# Antibody Fv variants against a BppU N-terminal domain-containing protein

The target is a BppU N-terminal domain-containing protein from an Acidobacteriota bacterium.

Target sequence: MPAGIYNFTCDQGATFERVIEITNYDDSIVDLSGKTGRMQVRKDIESASALIELTTENNRMTFDSNAGSITLLISAADTAALQFSGIYDLEVVSSDGTVDRVLQGIFDLDENVTT

Starting design, heavy then light chain: VH: EVQLQESGPSLVKPSQTLSLTCSVTGDSIKNRVWSWIRKFPGNKLEYMGYIFSKGRKSYHPSLKSRISITRDTSKNQHYLQLSSVTTEDTATYYCANFSLKYWGEGTLVTVSA VL: DIVLTQSPATLSVTPGDSVSLSCRASQSIQDELHWYQQKSHESPRLLIKYASESVSGIPSRFSGSGSGTDFTLSINSVETEDFGMYFCQQSLLMPVTFGGGTKLEIK

This is the structural model for those sequences.
Amino acid sequence: MPAGIYNFTCDQGATFERVIEITNYDDSIVDLSGKTGRMQVRKDIESASALIELTTENNRMTFDSNAGSITLLISAADTAALQFSGIYDLEVVSSDGTVDRVLQGIFDLDENVTT
Amino acid sequence: EVQLQESGPSLVKPSQTLSLTCSVTGDSIKNRVWSWIRKFPGNKLEYMGYIFSKGRKSYHPSLKSRISITRDTSKNQHYLQLSSVTTEDTATYYCANFSLKYWGEGTLVTVSA
Amino acid sequence: DIVLTQSPATLSVTPGDSVSLSCRASQSIQDELHWYQQKSHESPRLLIKYASESVSGIPSRFSGSGSGTDFTLSINSVETEDFGMYFCQQSLLMPVTFGGGTKLEIK
Repeated sequence: MPAGIYNFTCDQGATFERVIEITNYDDSIVDLSGKTGRMQVRKDIESASALIELTTENNRMTFDSNAGSITLLISAADTAALQFSGIYDLEVVSSDGTVDRVLQGIFDLDENVTT
Repeated sequence: EVQLQESGPSLVKPSQTLSLTCSVTGDSIKNRVWSWIRKFPGNKLEYMGYIFSKGRKSYHPSLKSRISITRDTSKNQHYLQLSSVTTEDTATYYCANFSLKYWGEGTLVTVSA
Repeated sequence: DIVLTQSPATLSVTPGDSVSLSCRASQSIQDELHWYQQKSHESPRLLIKYASESVSGIPSRFSGSGSGTDFTLSINSVETEDFGMYFCQQSLLMPVTFGGGTKLEIK
């Protein structure tokens, strides 16, 4: 199944918090129970390292299995340190090691006058 | 502060290609995503598309066969080309950043015989 | 495409009045709704982002509310510099789309 396309805008120096509702084609809630997540933002597809990584293990990603939603969180200090817009994908990993890419797109960084 | 300025011909004949330049100052264009928008007579705004890199662009579906957005990072410019124009393409054209927070001044392009 | 319907098309007010402008989406866009002002011969100016978030440099008399499909821009005590066009814009799905606009004019 191809990943959904969704684009984020992050204000540099502000807390970034977005709640994303993930649904199947039939609008049923995606089962996130027992799964982990990883989102890497890269300057381009060829970059060896991420500009930032959000995971269920580093306090930057939280699953709500009852709502079928994913909360992304980047602190103001971490967004202040970002310098580039990037591309991202978001992967959900099942306990059996199956990896599903559920979202992809642009991670856009806006320069904020007030930091 | 990021500043954007459109430039190009203000009059284009039907069936020709409309070509516009957006000059950006205050940031390197390779660091960000850049958009083109147009405003028709009657105050209708249409998002035309964006460019992030040579391989990552997106165009409005109704324009996909006629539009090209490109960039030249050495000149810190990005470009709009719209082929096979008609009088219905008469509009004020804006370049902007991706989130549509920073806009150029706009340039009126009239398509007439 | 997500269609944004703005109402009213024209709103005539006296300075000092408080007004509300409506934007309705054809499907849920969560909080992905942004408001712009465009005065004659100027470029659009971002007023409110994500339905209700303030933008630096924008007077506090502008505020936004709503989520899902129904959104409101409120202007407390309209000033003469406020007349012009107001547009809503959604950023949930590409292509991003704009409402048809509300003209705020001085009575």

All structures and binding changes described here were computed by a prediction model; none was measured in the lab. Numbering runs sequentially along each chain, not by an antibody scheme.

## 1. Heavy F52T + heavy Y102K + light L92V

Heavy F52 (CDR-H2) packed on target S85, G86 and I87. Heavy Y102 (CDR-H3) hydrogen-bonded through its side chain to the backbone of target E111, and light L92 (CDR-L3) packed on target Y6. Placed together in the current lead, the three replacements were predicted to shift binding strongly and unfavorably. The model no longer settled on a trustworthy placement, so no new contacts can be read. All three changes removed hydrophobic or aromatic surface, a possible reason, but their effects cannot be separated. The starting design stayed the current lead.

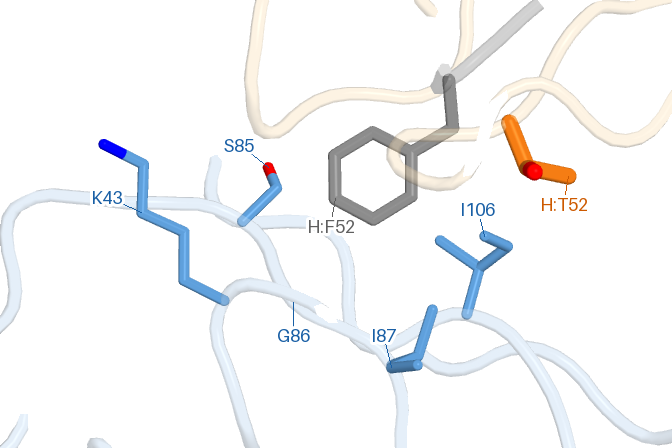
Close-up of heavy F52T laid onto the earlier pose, with the old side chain gray, the new one orange, and target residues K43, S85, G86, I87 and I106 blue. Here and below, any dashes link polar atoms that lie close in one sampled model; the text goes by what most predictions agree on, which may be fewer bonds.

## 2. Heavy V33K

Heavy V33 (CDR-H1) packed on target I106. Seemingly, the V33K variant's predicted affinity for the target was far lower than that of the current lead, which was kept. The replacement left the complex without a reliable modelled interface. Lysine probably suited this spot badly because it put a positive charge where a small hydrophobic side chain had met an isoleucine.

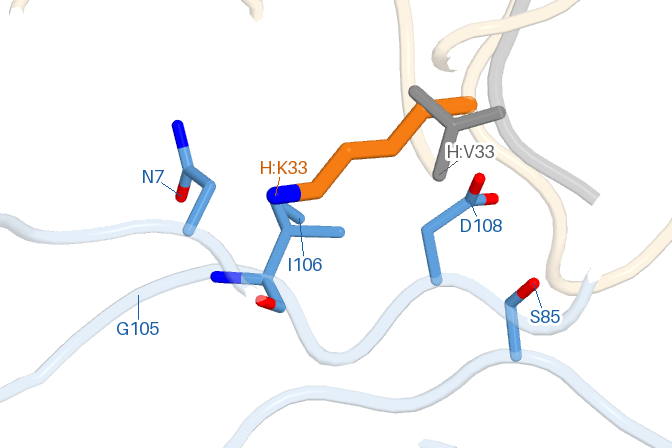
Close-up of heavy V33K laid onto the earlier pose, with target residues N7, S85, G105, I106 and D108.

## 3. Heavy S99R + light M94R

Heavy S99 (CDR-H3) packed on target T9 and hydrogen-bonded to target D110. Light M94 (CDR-L3) only grazed target N7. Together, the replacements likely made the binder much looser than the current lead, by the model's estimate, and neither was carried forward. The new arginines could not be placed with confidence. Arginine's size may have been a problem at heavy 99, where serine had fitted closely, though the light-chain change could also have contributed.

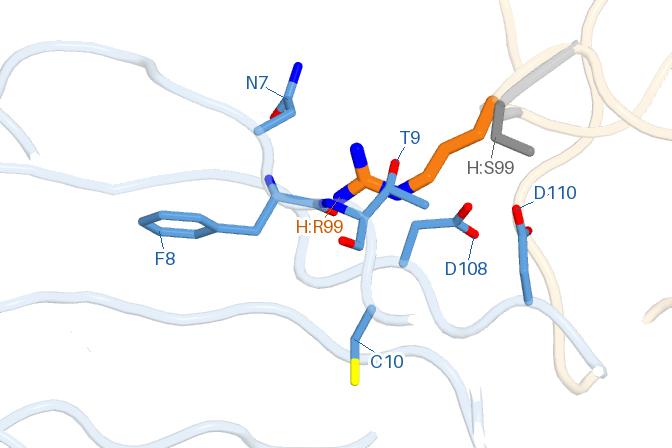
Close-up of heavy S99R laid onto the earlier pose, with target residues N7, F8, T9, C10, D108 and D110.

## 4. Heavy Y50P + heavy S99L + light S56D

Heavy Y50 (CDR-H2) packed on target I106, and heavy S99 on T9 with a hydrogen bond to D110. Light S56 (CDR-L2) had no lasting target contact. Placed in the current lead, this trio was predicted to shift binding strongly and unfavorably, so the lead was unchanged. The model gave no dependable contacts for the new side chains. One plausible factor was the loss of tyrosine's aromatic surface beside I106, but the variant does not isolate it.

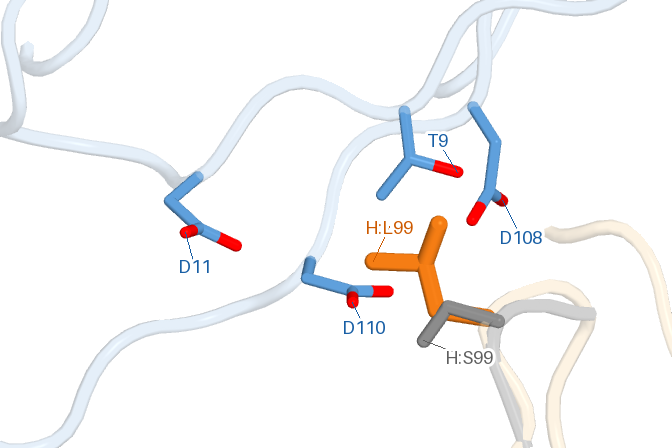
Close-up of heavy S99L laid onto the earlier pose, with target residues T9, D11, D108 and D110.

## 5. Heavy N97A + light E32Q

Heavy N97 (CDR-H3) hydrogen-bonded to target D110. Light E32 (CDR-L1) packed on and hydrogen-bonded to target Y6, and formed a salt bridge with target R18. Seemingly, the predicted affinity of this variant was far lower than that of the current lead, which stayed in place. Its interface could not be resolved with any certainty. Alanine cannot make a side-chain hydrogen bond and glutamine carries no charge to pair with R18; either loss, or both, may have mattered.

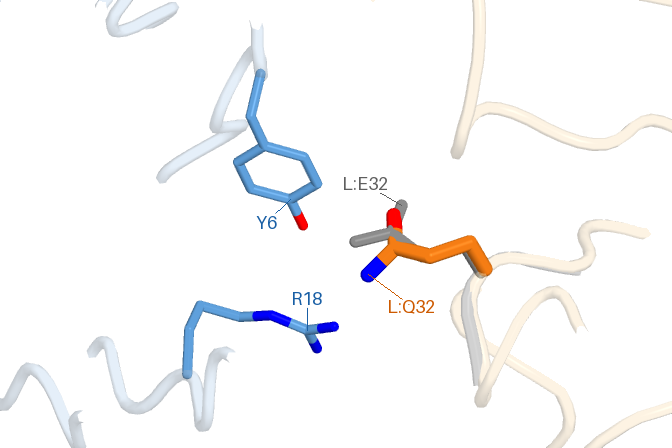
Close-up of light E32Q laid onto the earlier pose, with target residues Y6 and R18.

## 6. Heavy Y102L

Heavy Y102 used its side chain to hydrogen-bond to the backbone of target E111. Y102L likely made the binder much looser than the current lead, according to the prediction, and was not adopted. Leucine's own contacts were too uncertain to describe. The replacement removed an aromatic ring as well as a hydrogen-bonding group, and the loss of the ring is one possible reason for the drop.

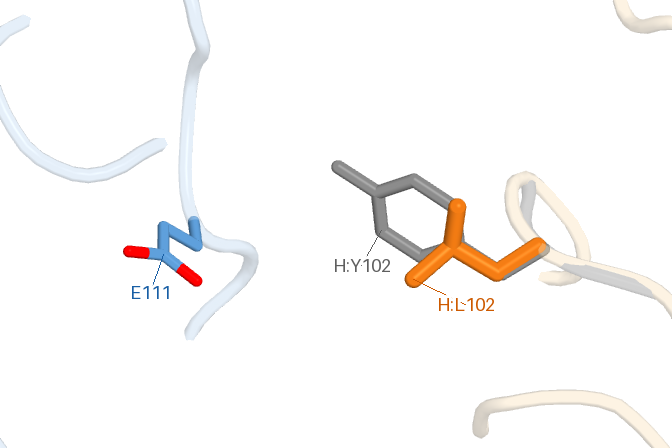
Close-up of heavy Y102L laid onto the earlier pose, with target residue E111.

## 7. Heavy R32Y

Heavy R32 (CDR-H1) hydrogen-bonded through its side chain to the backbone of target Q83 and L109. Placed in the current lead, R32Y was predicted to shift binding strongly and unfavorably, and the lead kept its arginine. The tyrosine had no reliably modelled contacts. Tyrosine can hydrogen-bond, but it lacks arginine's positive charge and its several hydrogen-bonding groups, which probably made it a poor substitute for a residue serving two target positions.

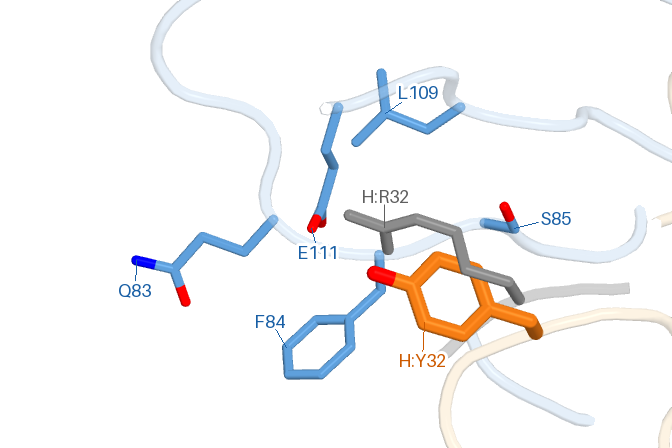
Close-up of heavy R32Y, with target residues Q83, F84, S85, L109 and E111.

## 8. Heavy N31T + heavy R32T + light L92Y

Heavy N31 (CDR-H1) packed on target F84 and shared a backbone-to-backbone hydrogen bond with S85. Heavy R32 reached the backbone of Q83 and L109, while light L92 packed on Y6. Seemingly, this variant's predicted affinity was far lower than that of the current lead, which remained the starting design. No convincing interface survived in the model. Threonine is much shorter than arginine and uncharged, a likely weakness at heavy 32, but the other two replacements may have contributed.

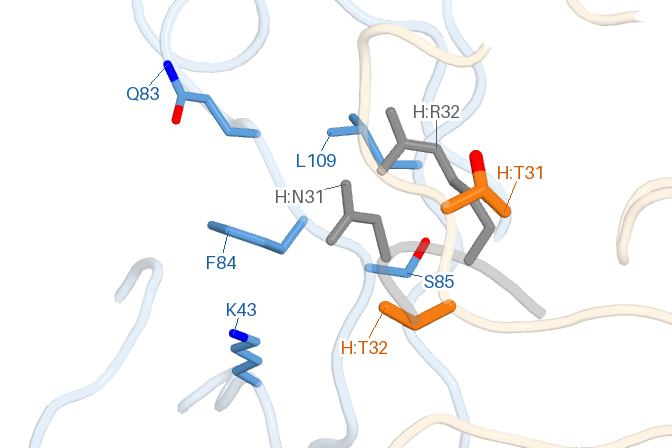
Close-up of heavy R32T and heavy N31T, with target residues K43, Q83, F84, S85 and L109.

## 9. Heavy F52Q + heavy R56I + heavy F98T

Heavy F52 packed on target S85, G86 and I87, and heavy R56 (CDR-H2) packed on I87. Heavy F98 (CDR-H3) packed on target N7, I106 and D108. Together, the replacements likely made the binder much looser than the current lead, as modelled, and all three were dropped. Their contacts were left undefined. Two aromatic side chains had given way to polar ones, which may have weakened the hydrophobic packing.

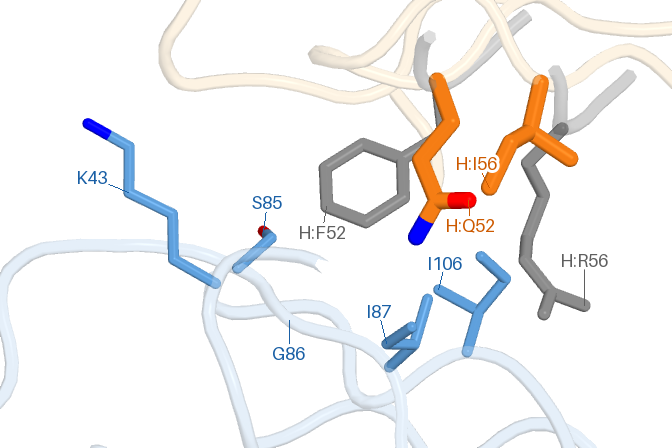
Close-up of heavy F52Q and heavy R56I laid onto the earlier pose, with target residues K43, S85, G86, I87 and I106.

## 10. Heavy Y50W + light Y50F

These two positions share a number but sit on different chains. Heavy Y50 packed on target I106; light Y50 (CDR-L2) packed on target R18. Placed in the current lead, the pair was predicted to leave binding to the target about where it was, and neither replacement was carried forward. Both new residues kept the old packing, although heavy V33 and heavy F98 lost theirs on I106. Aromatic side chains replaced aromatic ones, which may explain the small net change.

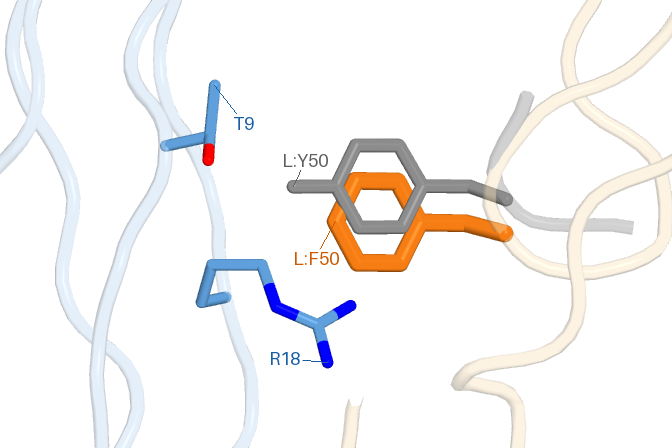
Close-up of light Y50F, with target residues T9 and R18.

## 11. Heavy F52P + heavy N97W + light D31E

Heavy F52 packed on S85, G86 and I87, heavy N97 hydrogen-bonded to D110, and light D31 (CDR-L1) formed a salt bridge with R18. Seemingly, this variant's predicted affinity was far lower than that of the current lead, which was retained. The model could not dock it credibly. Light D31E preserved the negative charge, so the loss of phenylalanine's surface or of asparagine's polar group seems a likelier cause, without proof of either.

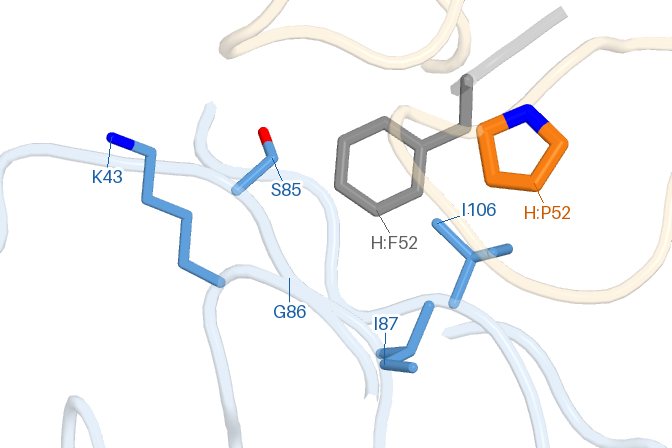
Close-up of heavy F52P, with target residues K43, S85, G86, I87 and I106.

## 12. Heavy F98G

Heavy F98 packed on target N7, I106 and D108. F98G likely made the binder much looser than the current lead, on the model's estimate, and the phenylalanine was kept. With glycine there, the antibody had no well-defined placement on the target. Glycine has no side chain to fill the space of an aromatic ring, so lost packing is the probable reason.

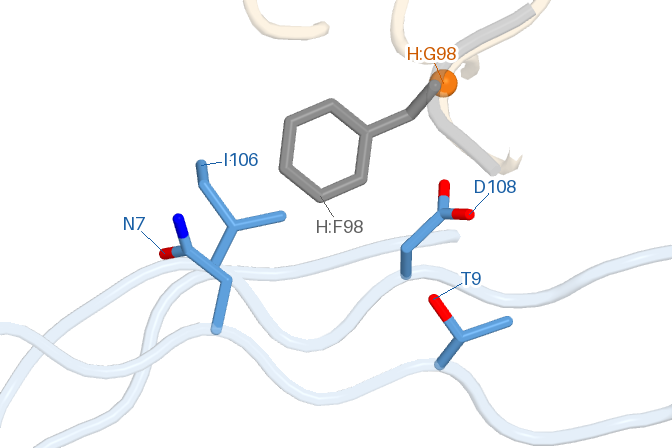
Close-up of heavy F98G laid onto the earlier pose, with target residues N7, T9, I106 and D108.

## 13. Heavy N97F + light Y50Q

Heavy N97 hydrogen-bonded to target D110, and light Y50 packed on target R18. Placed in the current lead, the two replacements were predicted to shift binding strongly and unfavorably; the lead did not change. Neither new side chain had a dependable contact. Phenylalanine cannot replace asparagine's side-chain hydrogen bond, and glutamine lacks an aromatic ring to lie against R18. Either could have contributed.

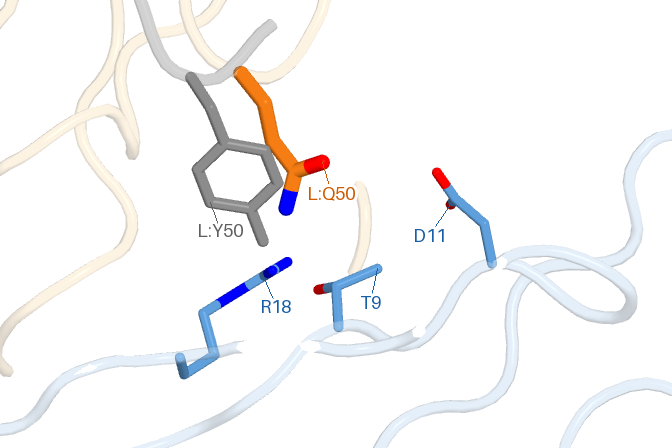
Close-up of light Y50Q, with target residues T9, D11 and R18.

## 14. Heavy F98L + heavy S99T + heavy Y102R

All three positions are in CDR-H3. F98 packed on N7, I106 and D108; S99 packed on T9 and hydrogen-bonded to D110; Y102 hydrogen-bonded to the backbone of E111. Seemingly, the variant's predicted affinity was far lower than that of the current lead, still the starting design. The modelled loop contacts were no longer trustworthy. Two aromatic rings were lost and serine gained bulk, any of which might have hurt.

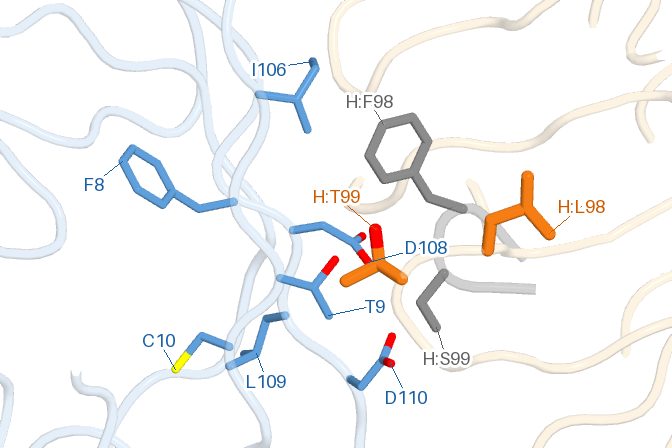
Close-up of heavy S99T and heavy F98L laid onto the earlier pose, with target residues F8, T9, C10, I106, D108, L109 and D110.

## 15. Heavy K30S

Heavy K30 (CDR-H1) had no lasting contact with the target. K30S likely made the binder tighter than the current lead, by prediction, and became part of a new lead. The backbone of S30 hydrogen-bonded to target K43, while heavy Y102 lost its hydrogen bond to E111. Removing a positive charge near a target lysine may have eased repulsion.

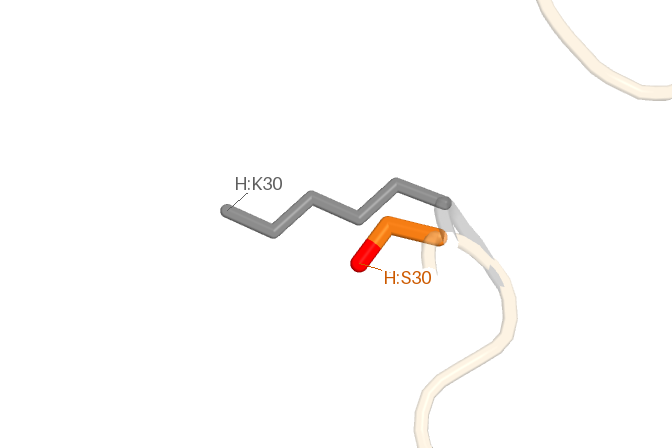
Close-up of heavy K30S, where no target residue is close enough to be drawn.

## 16. Heavy F52L

In the lead carrying S30, heavy F52 packed on target S85, G86, I87 and I106. Placed in that lead, F52L was predicted to leave binding about where it was, so phenylalanine was retained. L52 packed only on I106. Leucine is smaller but still hydrophobic, which may be why the narrower contact cost so little.

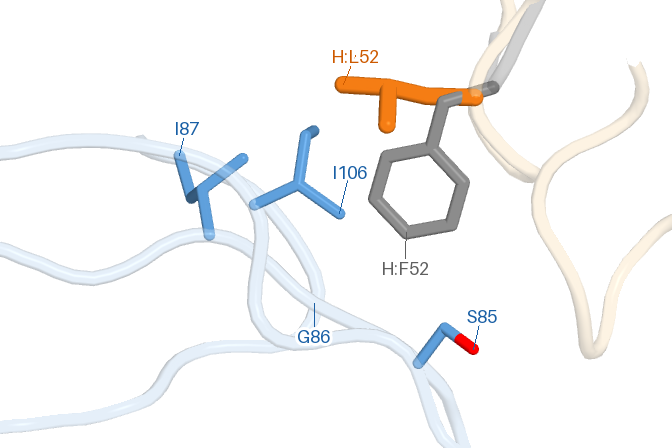
Close-up of heavy F52L, with target residues S85, G86, I87 and I106.

## 17. Heavy G55R + heavy R56T

Heavy G55 (CDR-H2) had no lasting target contact; its neighbor R56 packed on I87. Seemingly, the variant's predicted affinity was higher than that of the current lead, and both replacements joined S30 in the new one. R55 still made no steady contact, and T56 only brushed I87 and I106. These contacts do not explain the gain, nor show which replacement brought it.

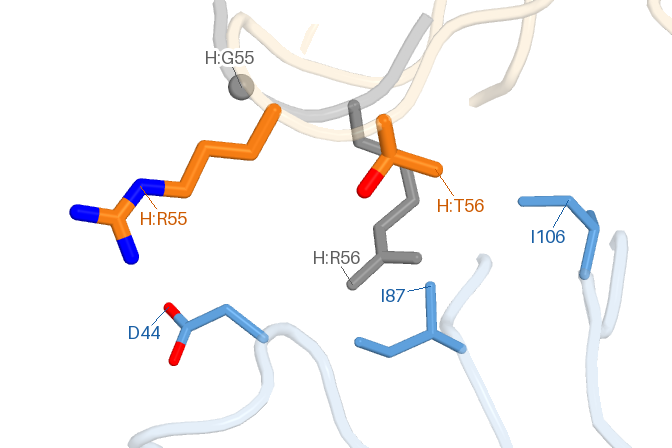
Close-up of heavy R56T and heavy G55R, with target residues D44, I87 and I106.

## 18. Heavy F52L + light E32D + light L92F

Heavy F52 packed on S85, G86, I87 and I106. Light E32 packed on and hydrogen-bonded to Y6, without the R18 salt bridge seen at the start, and light L92 packed on Y6. Together, the replacements likely made the binder tighter than the current lead, as computed, and all three were adopted. L52 packed on G86, D32 kept both Y6 contacts and regained the R18 salt bridge, and F92 lay only loosely near Y6. Heavy S53 and T56 gained hydrogen bonds to target D44, while heavy N31 lost one of its backbone hydrogen bonds to S85. The restored charge pairing may have helped, but the gain belongs to the set.

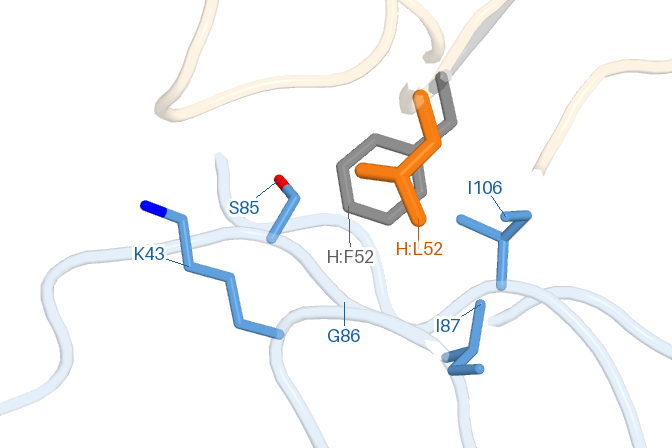
Close-up of heavy F52L, with target residues K43, S85, G86, I87 and I106.

## The resulting design

The last variant was the overall best, predicted to bind far better than the start. It carried heavy K30S, F52L, G55R and R56T with light E32D and L92F. In its modelled complex, heavy R55 also formed a salt bridge with target E46.

Final design, heavy then light chain: VH: EVQLQESGPSLVKPSQTLSLTCSVTGDSISNRVWSWIRKFPGNKLEYMGYILSKRTKSYHPSLKSRISITRDTSKNQHYLQLSSVTTEDTATYYCANFSLKYWGEGTLVTVSA VL: DIVLTQSPATLSVTPGDSVSLSCRASQSIQDDLHWYQQKSHESPRLLIKYASESVSGIPSRFSGSGSGTDFTLSINSVETEDFGMYFCQQSFLMPVTFGGGTKLEIK

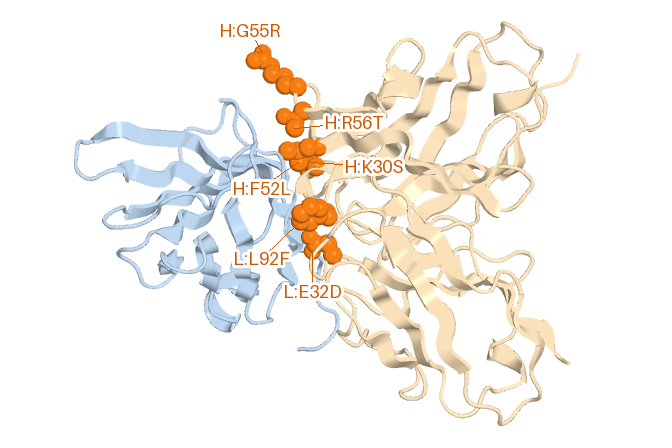
The whole final complex, with the target pale blue, the binder pale orange, and the side chains that differ from the start shown as orange spheres.

## What this target wants from a binder

The predictions favor a hydrophobic center around target I106, met by heavy V33, Y50 and F98. A small hydrophobic residue suited heavy 33, where lysine failed, and an aromatic one suited heavy 98, where glycine failed alone. Heavy 50 accepted tryptophan in a paired variant. Heavy 52 tolerated leucine as well as phenylalanine; threonine, glutamine and proline appeared only in losing combinations.

Around that center, the predictions favor precise polar contacts. Heavy R32 looked hard to replace. Heavy N97 and S99 both reached D110, and every replacement tried there lost, though always in company; a polar side chain at 97 and a small one at 99 are the cautious choices. Heavy Y102 is less clear: leucine alone was costly, yet later leads did without its hydrogen bond to E111.

On the light chain, acidic residues at 31 and 32 suited target R18, and an aromatic residue at 50 seemed preferable to glutamine. Light 92 remains unresolved, because it changed only alongside other positions.

At the edge, the predictions favor avoiding a positive charge at heavy 30, near K43, while an arginine at heavy 55 can pair with E46. Heavy D27, close to the like-charged E111, remains a possible weak point. Above all, they warn against putting charge into the I106 patch or stripping away its aromatic packing.